The target is an antibiotic biosynthesis monooxygenase from Microbacteriaceae: MPDSADPVTLIATFRAQQGQGSTVMSLISAYGEVVRAEPGNIFFDIYTDRDDSHAFVIIERYQNHDAFQQHLGGAAGAEFNSHLGPLIEGDGSELQFLRMAP

The starting binder is a nanobody (VHH): QVQLVESGGGLVQAGDSLRLACAASGITKRSIVIGWFRQAPGKEREYIARILWDGDSTYYADSVKGRYTISRDNAKNTAYLQMNSLKPEDTANYYCAALKLLLGGVGEGNFKYWGQGTQVTVSS

A model of the two together, with the target as the first chain:
Amino acid sequence: MPDSADPVTLIATFRAQQGQGSTVMSLISAYGEVVRAEPGNIFFDIYTDRDDSHAFVIIERYQNHDAFQQHLGGAAGAEFNSHLGPLIEGDGSELQFLRMAP
Amino acid sequence: QVQLVESGGGLVQAGDSLRLACAASGITKRSIVIGWFRQAPGKEREYIARILWDGDSTYYADSVKGRYTISRDNAKNTAYLQMNSLKPEDTANYYCAALKLLLGGVGEGNFKYWGQGTQVTVSS
């Protein structure tokens, strides 16, 4: 089982539907302000690929497992998820949970 | 296409344990969330547990916390709900549900794919 006291770091990636890049950027920028205000969020950094403005990369870190679980259960995030879904390719993002190197 | 089939329900005595299974097909293992819901006769459906498939994030409703454990088996594409110390109040039709997680959170209204349900009856 993972150590519940360890920070949770992850990369989330998805691609906006053709023509929806600006709309997605506006949505995620607004949501990012909410996430960064969460007591347990360390950072929530929004990127696009240098060569593809529709390819989004978000790097996130939370203080511990409980902080990440609270983030996942938040009403603002559930609402954001509902708005984002129709605007992206596929039916979800790819999540990659990271282990800090020694 | 994601399909979910629940199994493991049945009639048990108060204090017994029971393990439900949710066999999933059409799932990519990344970003999928499996949730468990239950609906007792005459009651609203209750969101009781969920697990983020890739990662260790779980949630439990207060009504079941400490008695129920959600888990998954990658090799079998199956999520499990272990239910211990069952009470007559746990009698309900149990559903598994799934969503593909985006950046946001997981609310009970976000679940898109649903199984048909499996009945759990706990007698006194």

The site spans helices and strands, and residues are numbered sequentially along each chain, not by an antibody scheme. The binder's CDR2 lies against the target's helical His65, Phe68 and Gln69 and its strand residues Leu95 and Phe97. CDR3 reaches a hydrophobic pocket lined by target Ile28, Phe44, Ile58 and Phe80, with Leu72 and Asn81 nearby. All structures and binding effects here come from computation, not experiment. Each mutant is built on the baseline, the best design so far, and compared with it.

## Mutant 1: position 58

Changing threonine 58 to methionine in CDR2 leaves the ranking about level. The threonine's backbone hydrogen bonds to target Gln69, whereas methionine only grazes that residue. Binder Leu103 gains a backbone bond to target Ser93, but there is no net benefit, and threonine stays.

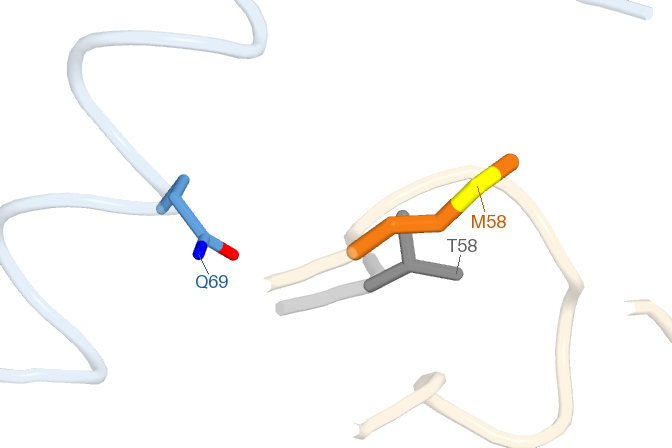
Threonine 58 to methionine beside target Gln69, with the old side chain gray, the new one orange and target residues blue. Dashes in these pictures mark polar contacts in a single prediction; the discussion ignores those that don't recur across predictions.

## Mutant 2: position 54

Aspartate 54 to glutamate, also in CDR2, ranks about the same. Aspartate brushes target Leu95 and Phe97, and glutamate brushes only Phe97. The longer side chain keeps the same charge beside a nonpolar surface and finds no new partner. It is not kept.

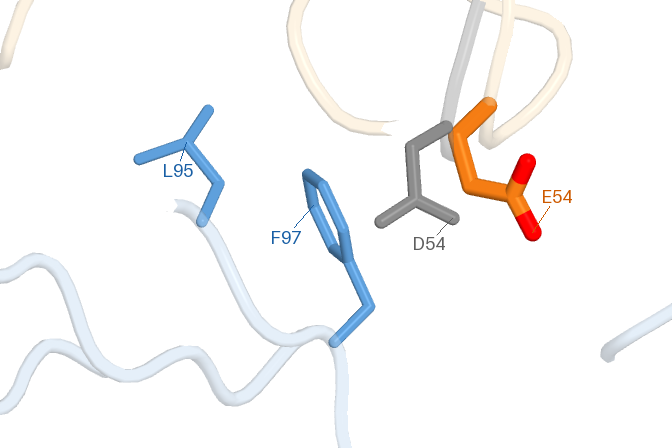
Aspartate 54 to glutamate, with target Leu95 and Phe97.

## Mutant 3: positions 55 and 103

With glycine 55 to leucine in CDR2 and leucine 103 to phenylalanine in CDR3, the modelled interaction gets stronger. Where glycine hardly reached target Phe97, leucine rests against Val8, His65, Phe68 and Phe97. The new phenylalanine keeps the old pocket contacts and adds target Ala12, Phe14, Tyr31 and Leu84, plus a backbone hydrogen bond to Asn81. Both mutations plausibly bury more nonpolar surface, though their shares cannot be separated. The pair becomes the baseline.

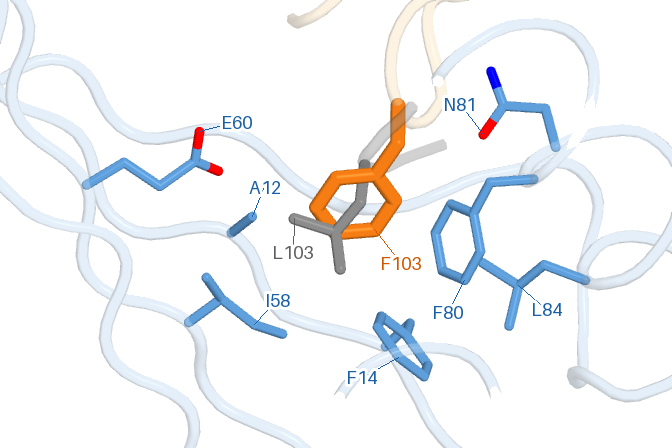
Leucine 103 to phenylalanine among target Ala12, Phe14, Ile58, Phe80 and Leu84.

## Mutant 4: position 55

Leucine 55 to aspartate ranks worse. Aspartate retains target Phe97 but gives up Val8, His65 and Phe68. A short, charged side chain is probably a poor match for this largely hydrophobic patch, and a new salt bridge from binder Lys100 to target Glu94 does not compensate. Leucine stays.

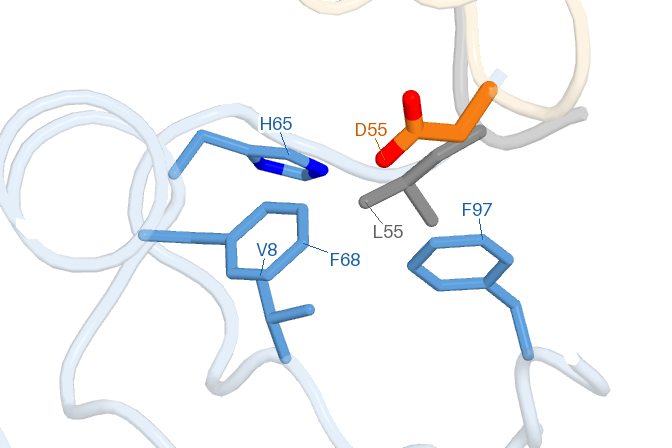
Leucine 55 to aspartate, with target Val8, His65, Phe68 and Phe97.

## Mutant 5: positions 58 and 106

Combining threonine 58 to asparagine with valine 106 to tryptophan, in CDR3, weakens the modelled interaction. Position 58 still only skims target Gln69. Tryptophan keeps valine's contact with target Leu72 and adds a backbone hydrogen bond to it. However, binder Leu102 loses target Leu84 and Ile88, and binder Leu55 loses target His65. The bulky ring may shift the loops, but this pair cannot establish that. Both mutations are dropped.

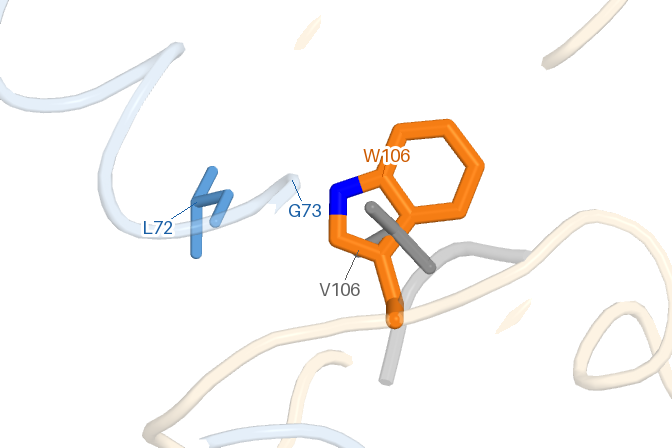
Valine 106 to tryptophan beside target Leu72 and Gly73.

## Mutant 6: positions 52 and 104

Leucine 52 to glycine in CDR2, together with glycine 104 to arginine in CDR3, ranks far worse. In the baseline, which stands, Leu52 lies against target Phe68 and Phe97, and the Gly104 backbone bonds to target Asn81. The mutant cannot be placed reliably on the target, so there are no new contacts to read. Lost hydrophobic packing and crowding by arginine are both possible causes.

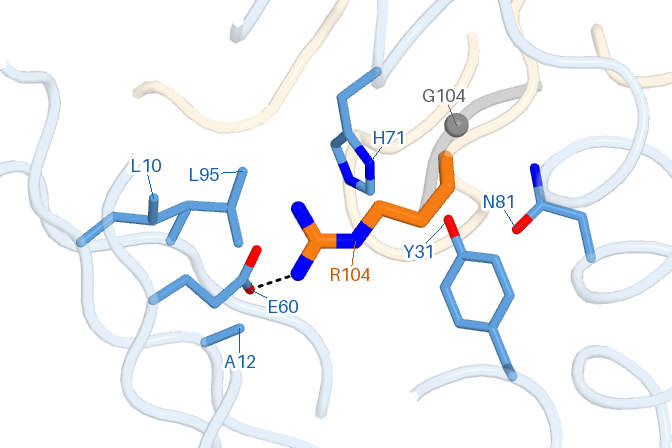
Glycine 104 to arginine, with target Tyr31, Glu60, His71 and Asn81.

## Mutant 7: positions 52 and 102

The ranking hardly moves with leucine 52 to glutamine and leucine 102 to tyrosine. Glutamine holds target Phe97 but loses Phe68. In CDR3, tyrosine keeps target Asn81 and Gly92 while losing Leu84, Ile88 and Ser93. The contacts do not explain why these losses cost so little. Neither mutation is carried forward.

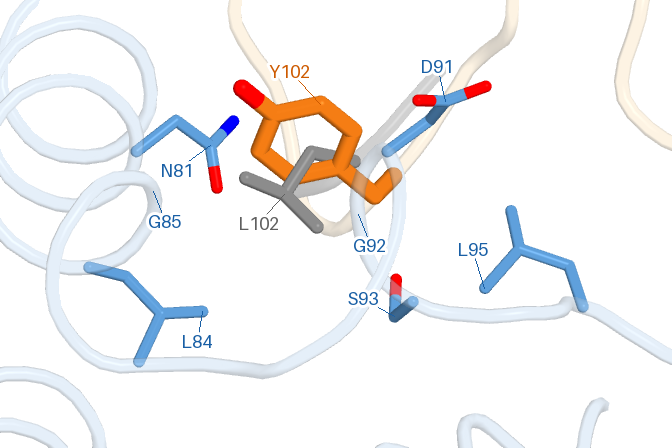
Leucine 102 to tyrosine near target Asn81, Leu84, Gly92 and Ser93.

## Mutant 8: position 57

Serine 57 to threonine in CDR2 makes no appreciable difference to the ranking. Threonine preserves serine's side-chain and backbone hydrogen bonds to target Gln69, and adds packing and a hydrogen bond with His65. The shared hydroxyl may be what counts, since the extra contacts bring no advantage. Serine remains.

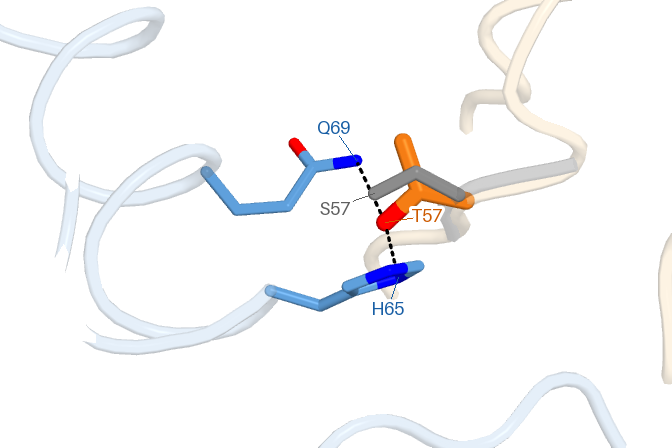
Serine 57 to threonine, with target His65 and Gln69.

## Mutant 9: positions 103 and 105

With phenylalanine 103 to glutamine and glycine 105 to arginine, the modelled interaction gets far weaker. No trustworthy bound arrangement emerges, and the pair is discarded. Glutamine would put a polar amide in the hydrophobic pocket that phenylalanine filled. Arginine would add bulk and charge where glycine lightly touches target Leu72, Gly77, Ala78 and Asn81. Either could be responsible.

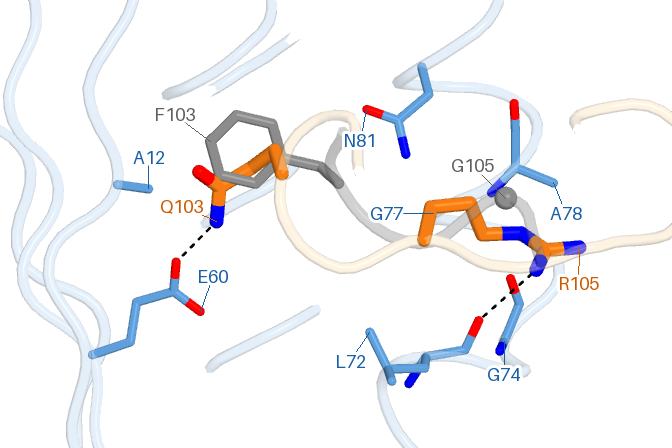
Phenylalanine 103 to glutamine and glycine 105 to arginine, with target Ala12, Glu60, Leu72, Gly77 and Asn81.

## Mutant 10: position 57

Serine 57 to glycine ranks worse and is set aside. The hydrogen bonds to target Gln69 disappear, and the neighbours loosen too: binder Leu52 loses target Phe68 and Phe97, and binder Asp54 also loses Phe97. Since threonine is tolerated, a small hydroxyl-bearing residue here seems to help seat CDR2, while glycine may leave it too flexible.

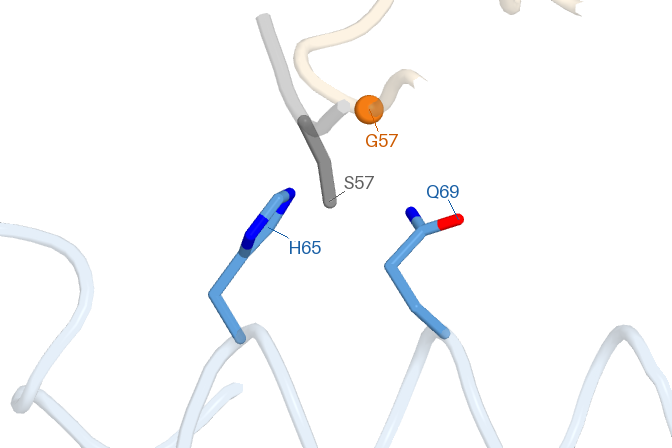
Serine 57 to glycine, with target His65 and Gln69.

## Mutant 11: position 103

Phenylalanine 103 to tyrosine comes out about even with the baseline. Yet the extensive pocket packing gives way to glancing contacts with target Asn81 and Ser93. Binder Leu52 also shifts, trading target Phe97 for Gln69 and Leu72. The contacts do not account for the level result, which cautions against calling a filled pocket essential. Phenylalanine is retained.

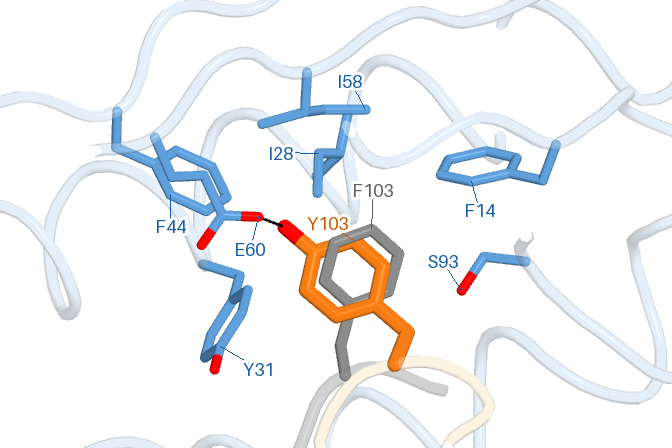
Phenylalanine 103 to tyrosine, with target Phe14, Ile28, Tyr31, Phe44, Ile58 and Ser93.

## Mutant 12: position 102

Leucine 102 to phenylalanine strengthens the modelled interaction and joins the baseline. The ring meets the same target residues as leucine, namely Asn81, Leu84, Ile88, Gly92 and Ser93, although the backbone bond to Ser93 goes. Binder Lys100 gains a salt bridge to target Glu94. A broad, nonpolar ring may cover this surface better. Tyrosine brought no such gain, perhaps because of its hydroxyl or the accompanying mutation at 52.

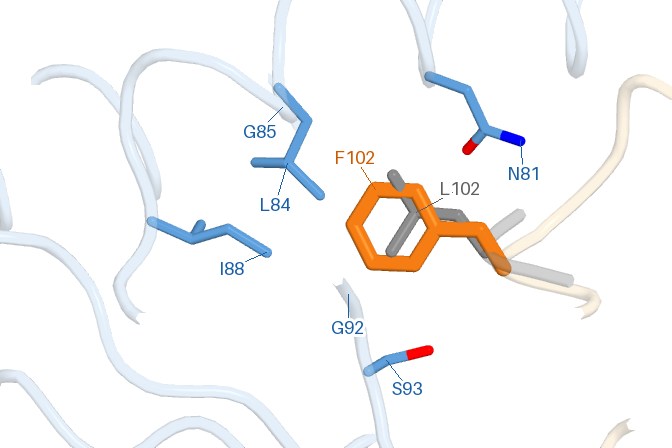
Leucine 102 to phenylalanine against target Asn81, Leu84, Ile88, Gly92 and Ser93.

## Mutant 13: position 54

Aspartate 54 to alanine ranks far better and is carried forward. Both side chains sit against target Phe97, and binder Ser31 actually loses its contacts with target Leu95, so added contacts are not the explanation. More likely, alanine avoids the cost of stripping water from a carboxylate beside an aromatic ring. That would also fit the lack of improvement with glutamate, which keeps the charge.

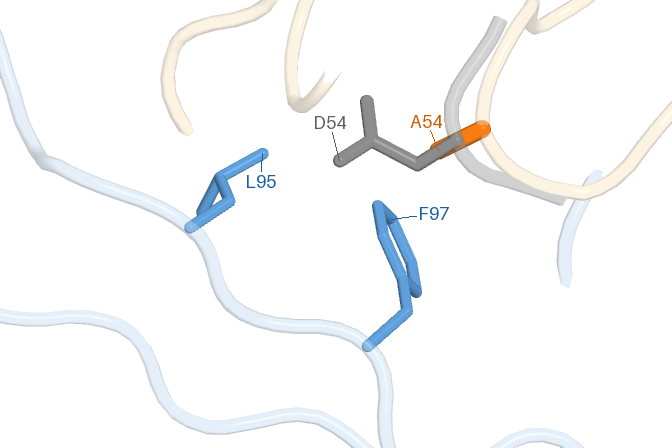
Aspartate 54 to alanine, with target Leu95 and Phe97.

## Mutant 14: position 106

On changing valine 106 to tyrosine, the modelled interaction gets much weaker. Both residues lean on target Leu72, and binder Ser31 regains packing with target Leu95, so the contacts show no clear cause. A large ring may be harder to accommodate against this helix than compact valine, which stays.

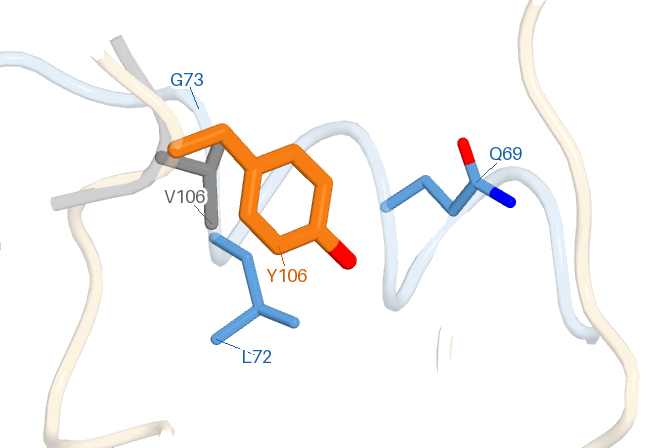
Valine 106 to tyrosine beside target Gln69, Leu72 and Gly73.

## Mutant 15: positions 102 and 103

Reverting both phenylalanine 102 to leucine and phenylalanine 103 to leucine ranks worse. Position 102 loses target Gly85 and a backbone bond to Asn81. Position 103 keeps target Phe80 but exchanges Ala12, Phe14 and Leu84 for Ile28 and Ile58. Undoing the earlier gain at 102 could be enough to explain the decline, so the cost at 103 is unresolved. Both rings remain in the baseline.

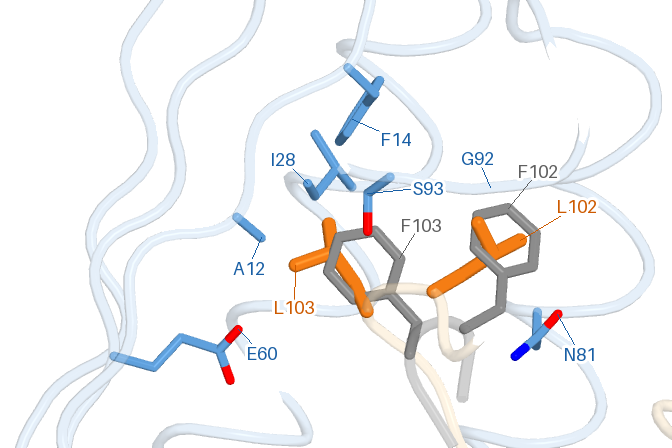
Phenylalanines 102 and 103 to leucine, with target Ala12, Phe14, Ile28, Asn81, Gly92 and Ser93.

## Mutant 16: positions 58 and 111

Threonine 58 to proline, paired with phenylalanine 111 to tyrosine in CDR3, ranks better, and both are adopted. Proline, like threonine, only grazes target Gln69, and neither residue at 111 touches the target consistently. Binder Leu55 even loses target Phe68. The contacts leave the gain unexplained. Proline might stiffen the end of CDR2, or tyrosine might steady CDR3, but neither is tested alone.

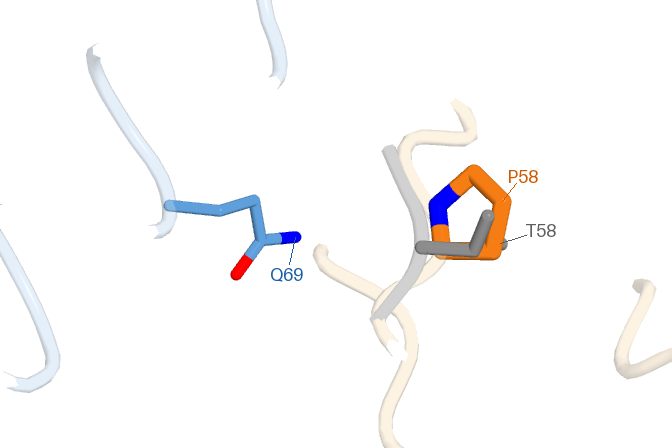
Threonine 58 to proline beside target Gln69.

## Mutant 17: position 106

Valine 106 to tryptophan, now on its own, ranks far worse and is rejected. As before, it keeps target Leu72 and adds a backbone hydrogen bond to it. Other contacts rearrange, with binder Leu52 moving from target Phe97 to Gln69, but none clearly accounts for the drop. Taken with tyrosine, the result suggests that this position tolerates aromatic bulk poorly.

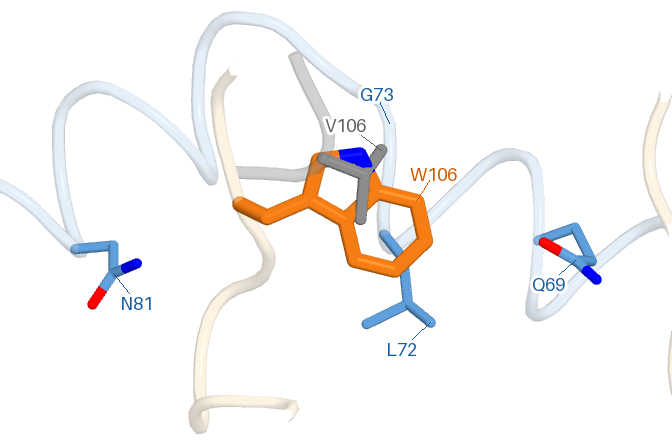
Valine 106 to tryptophan, with target Gln69, Leu72, Gly73 and Asn81.

## Mutant 18: positions 55 and 104

Leucine 55 to methionine with glycine 104 to serine makes the modelled interaction far weaker. Methionine keeps target Val8 and Phe97 and adds His65. Serine keeps the backbone bond to target Asn81, hydrogen bonds to Tyr31 and touches His71 and Leu72. The added contacts may conceal strain, since glycine allows tight turns and close approaches that other residues resist. Both mutants replacing Gly104 fare very badly, but each carries a second mutation. The baseline stands.

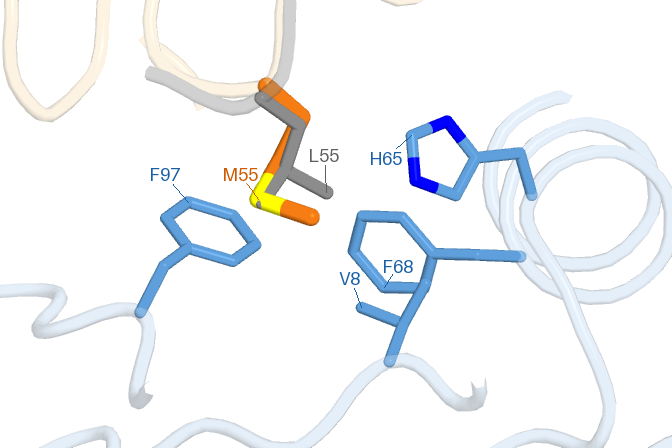
Leucine 55 to methionine, with target Val8, His65, Phe68 and Phe97.

## The final design and what the target wants

The best design is mutant 16: QVQLVESGGGLVQAGDSLRLACAASGITKRSIVIGWFRQAPGKEREYIARILWALDSPYYADSVKGRYTISRDNAKNTAYLQMNSLKPEDTANYYCAALKLFFGGVGEGNYKYWGQGTQVTVSS

It carries aspartate 54 to alanine, glycine 55 to leucine, threonine 58 to proline, leucines 102 and 103 to phenylalanine, and phenylalanine 111 to tyrosine. It ranks far better than the start, and its interface is predicted with confidence.

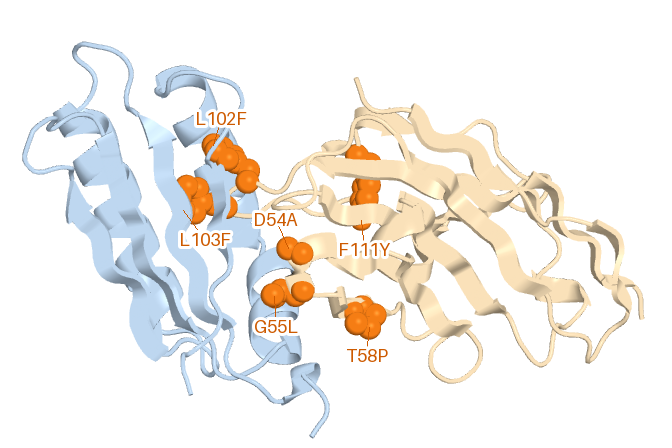
The final complex, with the target pale blue, the binder pale orange and side chains that differ from the start as orange spheres.

In CDR2, the predictions favor a nonpolar face, with binder Leu52, Ala54 and Leu55 covering target Val8, Phe68 and Phe97. Beside it, serine or threonine at 57 hydrogen bonds to target Gln69. Binder Pro58 and Tyr111 are favored as a pair, despite making little contact.

In CDR3, they favor phenylalanine at 102 against target Leu84 and Ile88. Phenylalanine at 103 fills the hydrophobic pocket, though tyrosine ranks similarly. Glycine is the safest choice at 104 and 105, on the evidence of double mutants only, and compact valine suits 106 beside target Leu72. The choices predicted to be unfavorable are acidic side chains at 54 or 55, glycine at 57 and large aromatics at 106.